# A minibinder on the helices of a MarR-type protein

Let's begin with the surface our binder covers: a spread of helices where leucines, alanines and phenylalanines lie among polar side chains and several arginines. It belongs to an HTH MarR-type domain-containing protein from Actinomycetes.

Target sequence: MGDGGDGIDDVGGDGSERVGDEGDRARLERLIIADLRELTSESNWVARTFAEQNQLSANEFRALLFVMLAETNGVRLTAGELRKQMGLSGAAITYLVVRMTGIHHLRREVDPTDRRKVILRYDERGLAVARAFFAKLAAHNHGAMADLADADLVAAHRTFGAMVSAMQNFRTEIAVRP

Our minibinder has 66 residues and meets this surface with an opening loop and two helices.

Starting sequence: MPNFFDLDNLSDEDYAIYLAIYFMLFFYAREEYDEEHGDDDDDDDDLEFLAFFLRVLRRFRRIFRR

Folding the sequences together gives this model.
Amino acid sequence: MGDGGDGIDDVGGDGSERVGDEGDRARLERLIIADLRELTSESNWVARTFAEQNQLSANEFRALLFVMLAETNGVRLTAGELRKQMGLSGAAITYLVVRMTGIHHLRREVDPTDRRKVILRYDERGLAVARAFFAKLAAHNHGAMADLADADLVAAHRTFGAMVSAMQNFRTEIAVRP
Amino acid sequence: MPNFFDLDNLSDEDYAIYLAIYFMLFFYAREEYDEEHGDDDDDDDDLEFLAFFLRVLRRFRRIFRR
């Protein structure tokens, strides 16, 4: 019978627990997570609304995205390269490009160094629509943040950076343990 | 045109295009996420989706890096 008689040394009540302090931090972290969930929901609405207003299929939007990313990063994108990125057949990519040029969301440009190469570009008409839509969102974002102190913006940036780093570290841990 | 993955010195006009690309990437990621996790409209795990979205951004950075 050797129960309750454990000679556990009391090392001087080193309970440095900060009641309330840890509770307040945990609450702030949960509020930030809730804010991200709300922001994600609103971002879904923005993305779907833009897609619906342009009446593009999912594949057409994917093609437009690839072309816009290529152009903004100085990459010359051919229809063949787009086909590879999207995993489409040659017939499917040809149909898609013809349709998108016909509705003025893409345009073809002949490569000046090889006239048999055709480079895909965004069409300025479609770009102007996108610019007008997102300029309104940018103005709302600017207005919403205009009353925030610079210190608040810096703190928000640090918080989002910490969360991105946490997700990256988590990914690295999971990849090591397949 | 501004490099989407480099935000230094964006003009107001370029910022609108940055947002357009961002939300088109968001739409792309949403479509791919739903295809991989089924479209049976279960409650979304927004944090899981955001982690997936970060992976999409990294993938496109590798494809279009300069």

Every structure and outcome here is computed rather than measured. We make each variant from the best design so far, the incumbent, and compare the two. Swapped residues always belong to the binder, and the partners they touch belong to the target.

## The first helix and the opening loop

We start with Phe26Trp in the first helix, where the phenylalanine rests against target Ser43 and Asn44. This variant is predicted to outperform the starting design and becomes the incumbent. Tryptophan keeps Ser43, reaches Thr40 and Ala47, and hydrogen-bonds to Asn44, although binder Phe49 loses Thr40. A broader ring with a hydrogen-bond donor probably suits this partly polar patch.

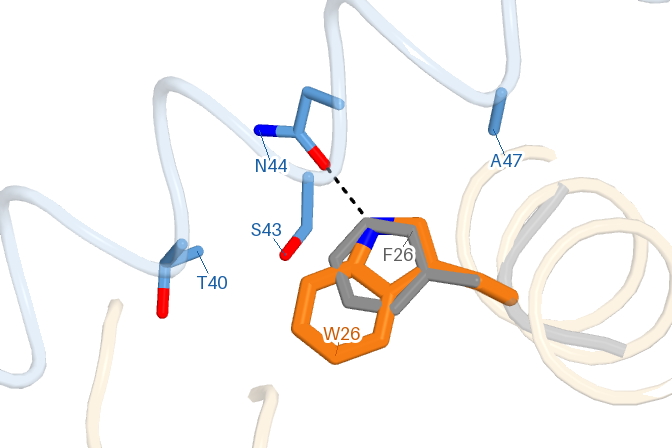
Phe26Trp, with the old side chain gray, the new one orange, and target Thr40, Ser43, Asn44 and Ala47 blue. Each close-up shows one of several predicted models, with close polar atoms joined by dashes; the text counts only contacts that most of the models share.

Phe4Tyr adds a hydroxyl to a loop residue touching target Leu69. The modelled binder sticks about as well as the incumbent, so Phe4 stays. Tyrosine meets Thr72 instead, while binder Ile21 loses Leu69 and Thr72, suggesting a reshuffle without net benefit.

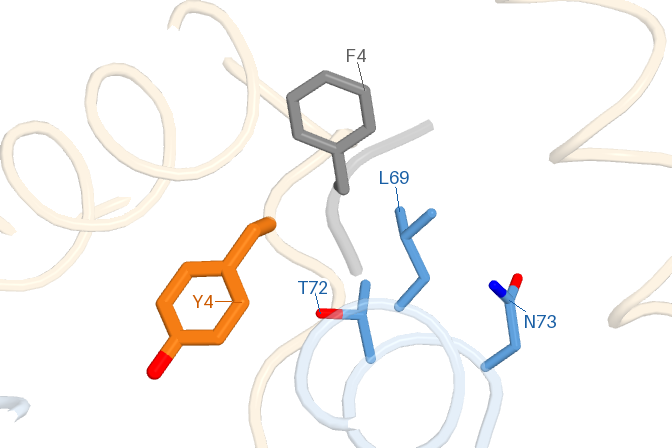
Phe4Tyr beside target Leu69, Thr72 and Asn73.

## Along both helices

Now take Phe23Gln with Phe60Met. Phe23, in the first helix, lies among target Ser43, Val46, Ala47, Phe134 and Leu137; Phe60, in the second, meets Leu65, Phe66 and Leu69. The predicted effect is strongly unfavorable. The binder can no longer be placed reliably. Losing aromatic packing is a plausible cause, but we cannot divide the blame between the swaps.

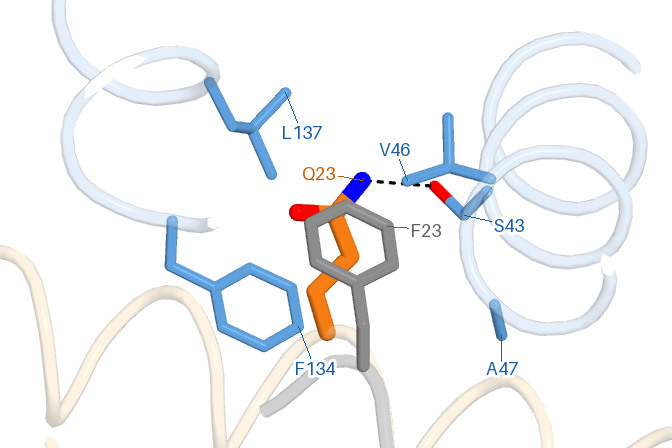
Phe23Gln among target Ser43, Val46, Ala47, Phe134 and Leu137.

Ala16Gln lengthens a residue early in the first helix, against target Arg131, Phe134 and Ala135. The variant is expected to associate about as readily as the incumbent, which we retain. Glutamine keeps Arg131 and Ala135 but loses Phe134, so the site appears to accept extra length without rewarding it.

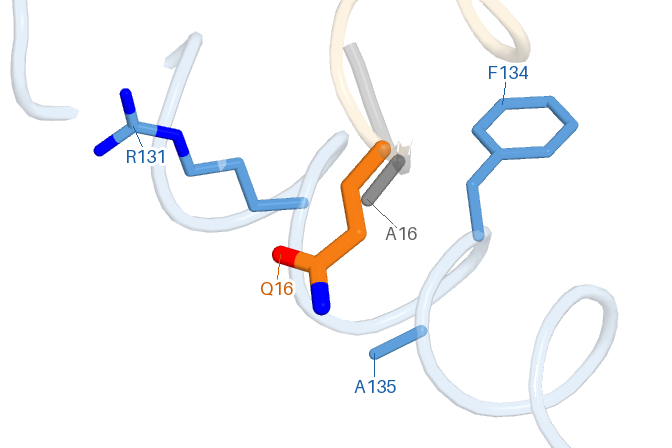
Ala16Gln beside target Arg131, Phe134 and Ala135.

Near the end of the second helix, Phe64Leu removes a ring touching target Phe66, Leu69, Ala70, Asn73 and Val75. The computed hold is neither tighter nor looser, and Phe64 stays. Leucine keeps only Leu69 and Asn73. Perhaps the other contacts matter little, or new ones from binder Phe27 and Glu31 to target Ala58 compensate.

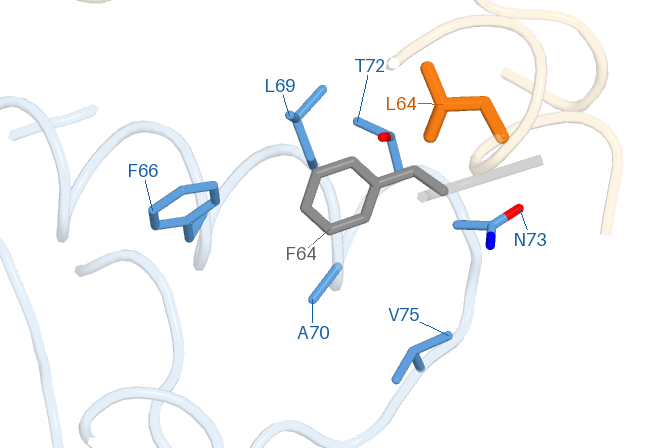
Phe64Leu with target Phe66, Leu69, Ala70, Asn73 and Val75.

Next, Phe23Tyr adds a hydroxyl beside target Val46, Phe134 and Leu137, while Leu50Arg replaces a second-helix residue that grazes Leu36, Thr40 and Met167. Under these swaps, predicted binding is worse. Yet tyrosine keeps every partner except Ala47, and arginine hydrogen-bonds to Thr40 and the Leu36 backbone. Burying a hydroxyl or a charge may cost more than those bonds repay; either swap could be responsible.

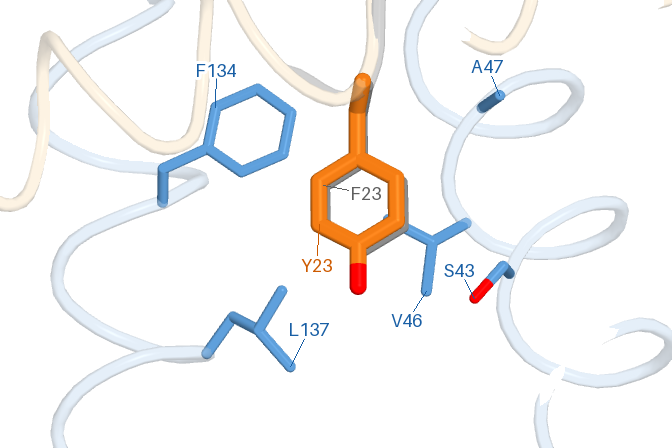
Phe23Tyr among target Ser43, Val46, Ala47, Phe134 and Leu137.

Consider Ala16Pro with Tyr28Glu, both in the first helix. The alanine touches target Arg131, Phe134 and Ala135, and the tyrosine lies against Arg62 and Leu65. This binder is predicted to outperform the incumbent, and both swaps carry forward alongside Trp26. Each keeps its partners, and Glu28 adds a salt bridge to Arg62. Binder Glu13 also gains a backbone hydrogen bond to Arg131. Charge pairing may help, as may proline's rigidity near the helix start, but neither is tested alone.

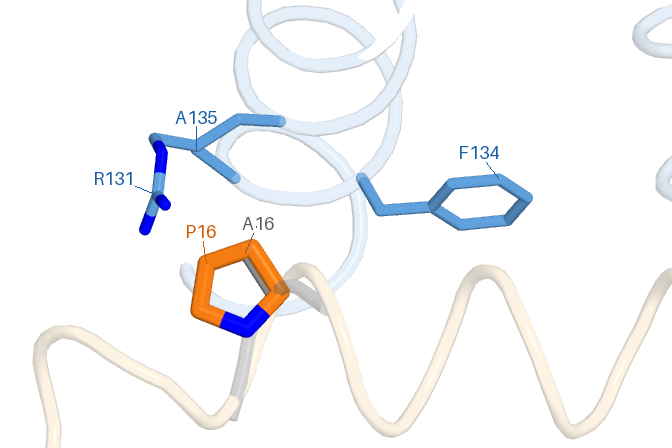
Ala16Pro beside target Arg131, Phe134 and Ala135.

Phe60Leu shrinks the side chain lying across target Leu65, Phe66 and Leu69. The modelled binder sticks about as well as the incumbent, which stands. Leucine only brushes Leu69, so this ring's packing seems dispensable.

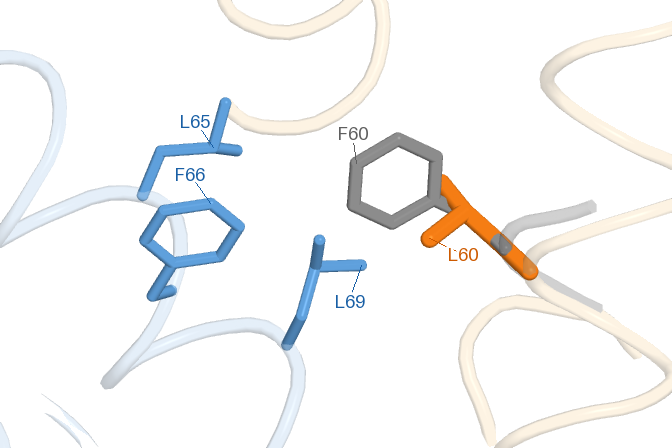
Phe60Leu beside target Leu65, Phe66 and Leu69.

## The first helix's contact face and its neighbors

We turn to Ala20Gln with Arg30Glu. The alanine sits against target Phe134, while the arginine hardly reaches Asn44. The computed effect on binding is severely unfavorable, and no dependable bound arrangement emerges. Glutamine may be too large for the alanine's space, although the charge reversal could also contribute.

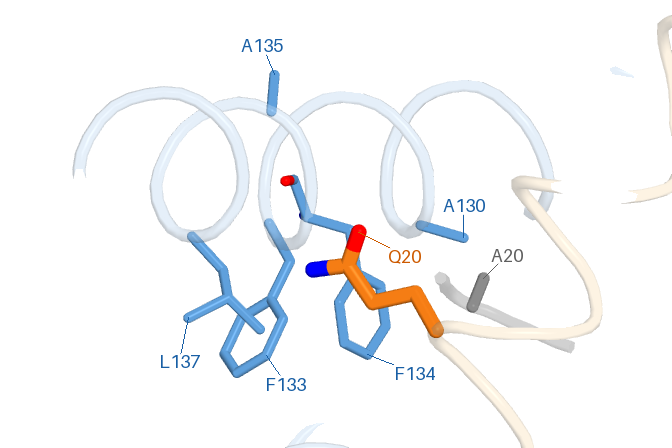
Ala20Gln, overlaid on the earlier design's pose, near target Ala130, Phe133, Phe134 and Leu137.

Ile17Glu and Leu25Ala change two hydrophobic residues, the first touching target Leu127 and Arg131, the second Leu65. This variant is expected to associate far less readily than the incumbent. Glu17 now just skims Leu69, Ala25 has no lasting partner, and binder Asp44 loses its salt bridge to Arg37. Such scattered changes suggest that the whole binder shifts.

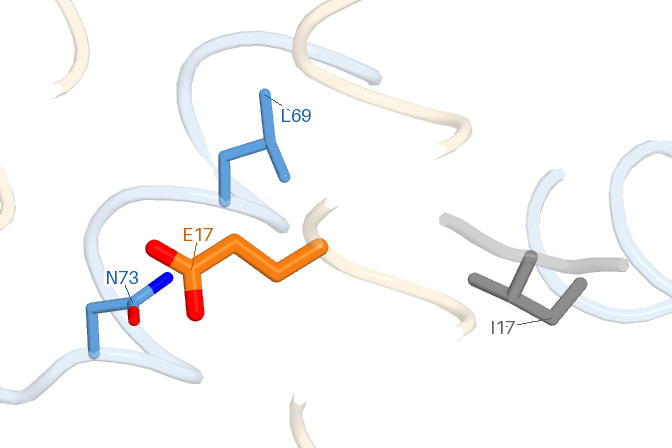
Ile17Glu near target Leu69 and Asn73, with the old binder overlaid on the new pose.

What about Leu25Ala alone, trimming the leucine against target Leu65? The predicted hold is essentially unchanged, and we keep the incumbent. Alanine still reaches Leu65, so a methyl group apparently suffices in this setting.

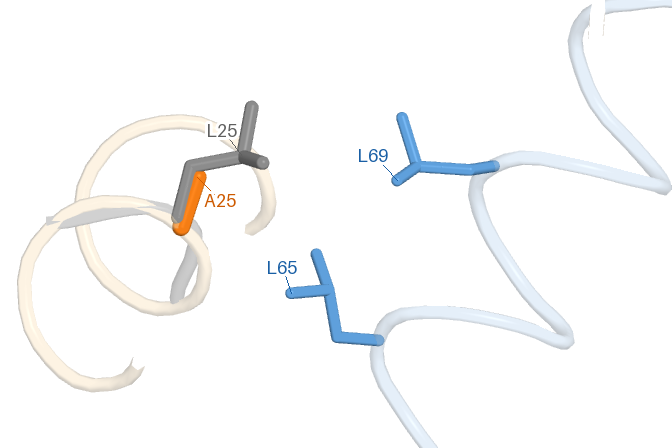
Leu25Ala beside target Leu65 and Leu69.

On the second helix, we pair Leu50Val with Ala51Glu. The leucine grazes target Leu36 and Thr40, and the alanine grazes Met167. Under these swaps, modelled binding is about the same, and neither is kept. Both new residues settle against Met167, and valine also against Leu36, but the closer contact brings no evident gain.

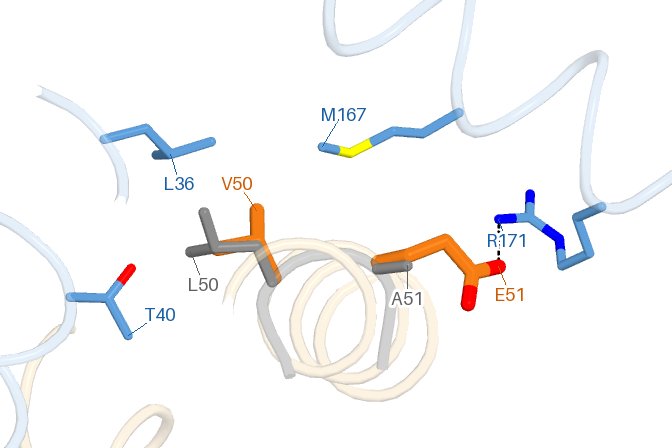
Leu50Val and Ala51Glu near target Leu36, Thr40, Met167 and Arg171.

Now comes Ile17Glu alone, at the contact with target Leu127 and Arg131. It roughly matches the incumbent in predicted binding, so Ile17 stays. Glutamate keeps both partners and forms a salt bridge with Arg131, perhaps offsetting the loss of a hydrophobic side chain. Notice that Ile17Glu and Leu25Ala are each tolerated, yet very costly together. Each original residue may steady the binder when the other changes.

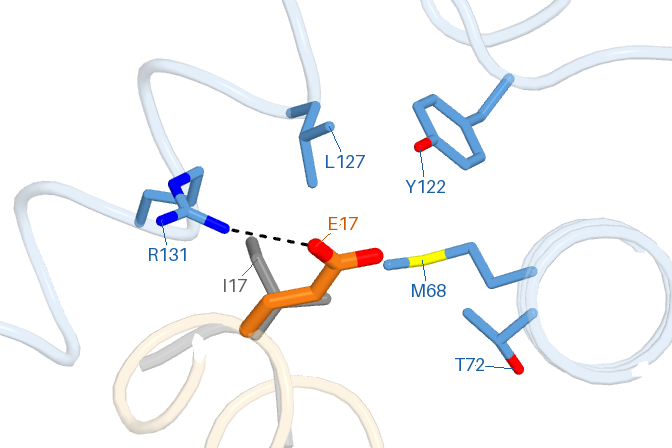
Ile17Glu with target Met68, Thr72, Tyr122, Leu127 and Arg131.

## The middle of the first helix

Trp26Gln replaces the ring that covers target Thr40, Ser43, Asn44 and Ala47 and hydrogen-bonds to Asn44. This binder is predicted to stick far worse than the incumbent. Glutamine touches only Ser43, and binder Asp43 and Asp44 lose their bonds to target Arg37. Glutamine can donate hydrogen bonds too, so the ring's breadth probably matters, consistent with tryptophan also beating phenylalanine.

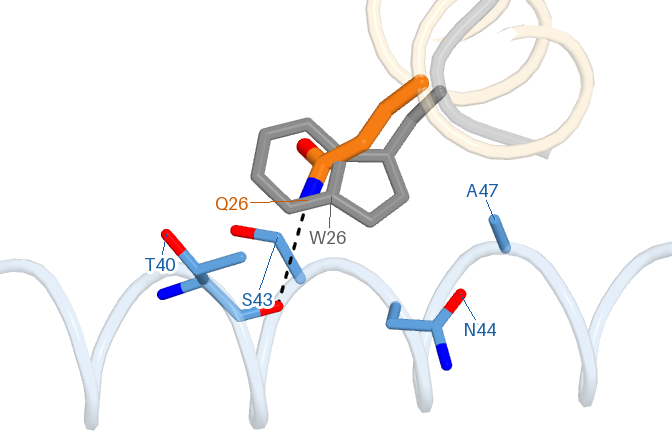
Trp26Gln beside target Thr40, Ser43, Asn44 and Ala47.

Nearby, we combine Phe23Asn with Phe27Ala. Phe23 spans from target Ser43, Val46 and Ala47 to Phe134 and Leu137, while Phe27 meets Ala47, Ala51, Ala58 and Phe61. The computed effect is heavily unfavorable, leaving no trustworthy placement to inspect. Lost hydrophobic bulk is the likely reason. Every variant altering Phe23 has suffered, though always with a second swap present.

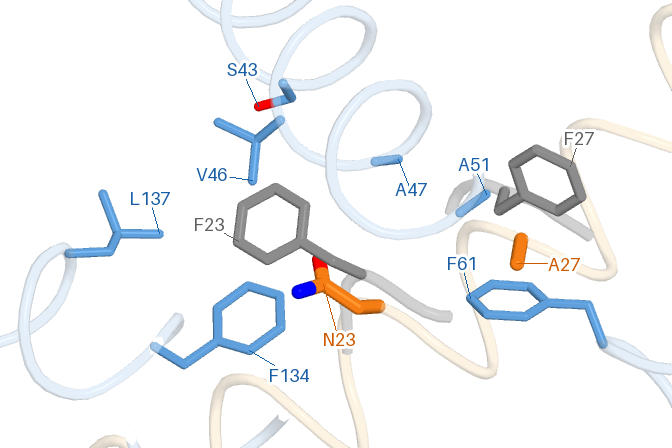
Phe23Asn and Phe27Ala, overlaid on the earlier design's pose, near target Val46, Ala47, Phe61 and Phe134.

## Around the target's arginines

Glu31Asp shortens a first-helix residue touching target Ala58, and its companion Asp43His changes a second-helix residue with a backbone hydrogen bond to Arg37. The variant is expected to associate about as readily as the incumbent, and we set it aside. Asp31 forms a salt bridge with Arg62, while His43 only brushes Arg37, so gain and loss may cancel.

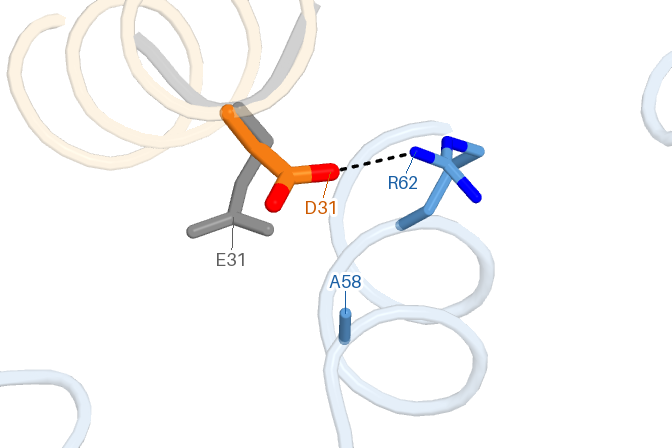
Glu31Asp beside target Ala58 and Arg62.

Arg58Met removes a second-helix positive charge close to target Arg171. The modelled hold is neither tighter nor looser, and Arg58 stays. Methionine removes the like-charge pairing but finds no stable partner. Any repulsion there is probably weak.

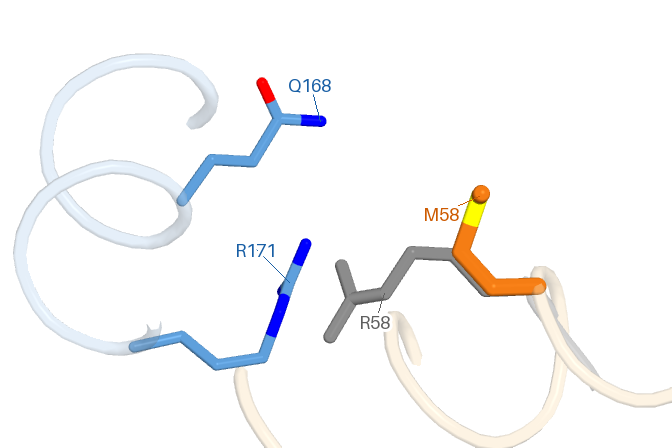
Arg58Met near target Gln168 and Arg171.

Glu13His comes with Asp44Ala. The loop glutamate has a backbone hydrogen bond to target Arg131, and the second-helix aspartate a salt bridge to Arg37. Under this pair, predicted binding is essentially unaffected, and the incumbent remains. Histidine keeps the backbone bond and adds packing and another hydrogen bond to Arg131, possibly balancing the salt bridge that alanine gives up.

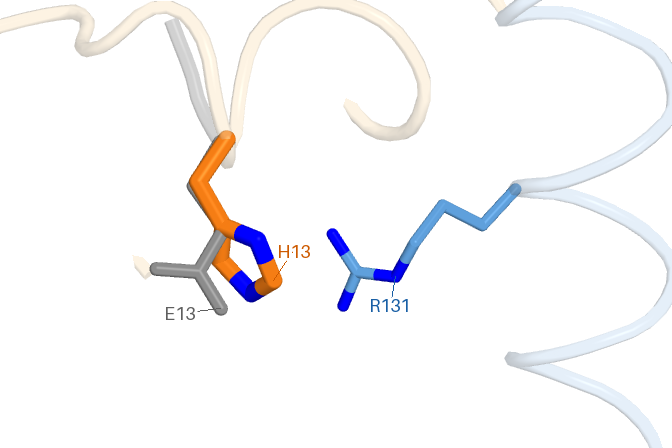
Glu13His beside target Arg131.

## The whole interface

The best design overall carries Ala16Pro, Phe26Trp and Tyr28Glu. It is predicted to bind better than the start, with a confidently modelled interface.

Final sequence: MPNFFDLDNLSDEDYPIYLAIYFMLWFEAREEYDEEHGDDDDDDDDLEFLAFFLRVLRRFRRIFRR

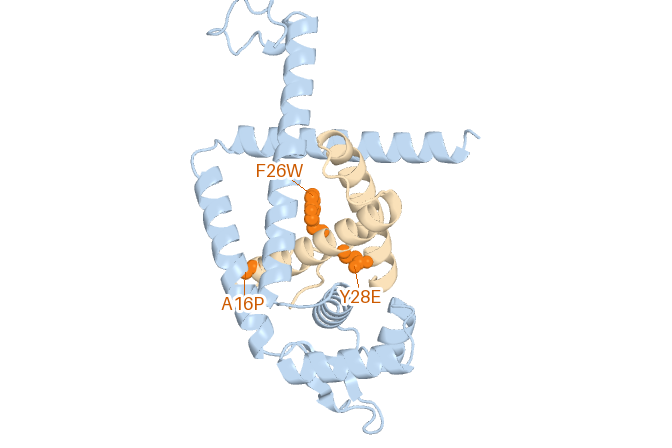
The final complex, with the target pale blue, the binder pale orange, and the Ala16Pro, Phe26Trp and Tyr28Glu side chains as orange spheres.

So what does this target want? The predictions favor an aromatic face on the binder's first helix. The clearest case is tryptophan at 26, lying across target Thr40, Ser43 and Ala47 and bonding to Asn44. Paired swaps also support keeping phenylalanines at 23 and 27 against the hydrophobic surface, and a small residue at 20 against target Phe134. Proline at 16 and glutamate at 28, the latter facing target Arg62, are favored as a pair.

The second helix looks more forgiving: leucine serves at either 60 or 64, and position 58 can lose its charge. Extra contacts alone do not guarantee better predicted binding. The predictions argue against glutamine at 26, against combinations that make 23 more polar, and against pairing glutamate at 17 with alanine at 25, even though each is tolerated alone.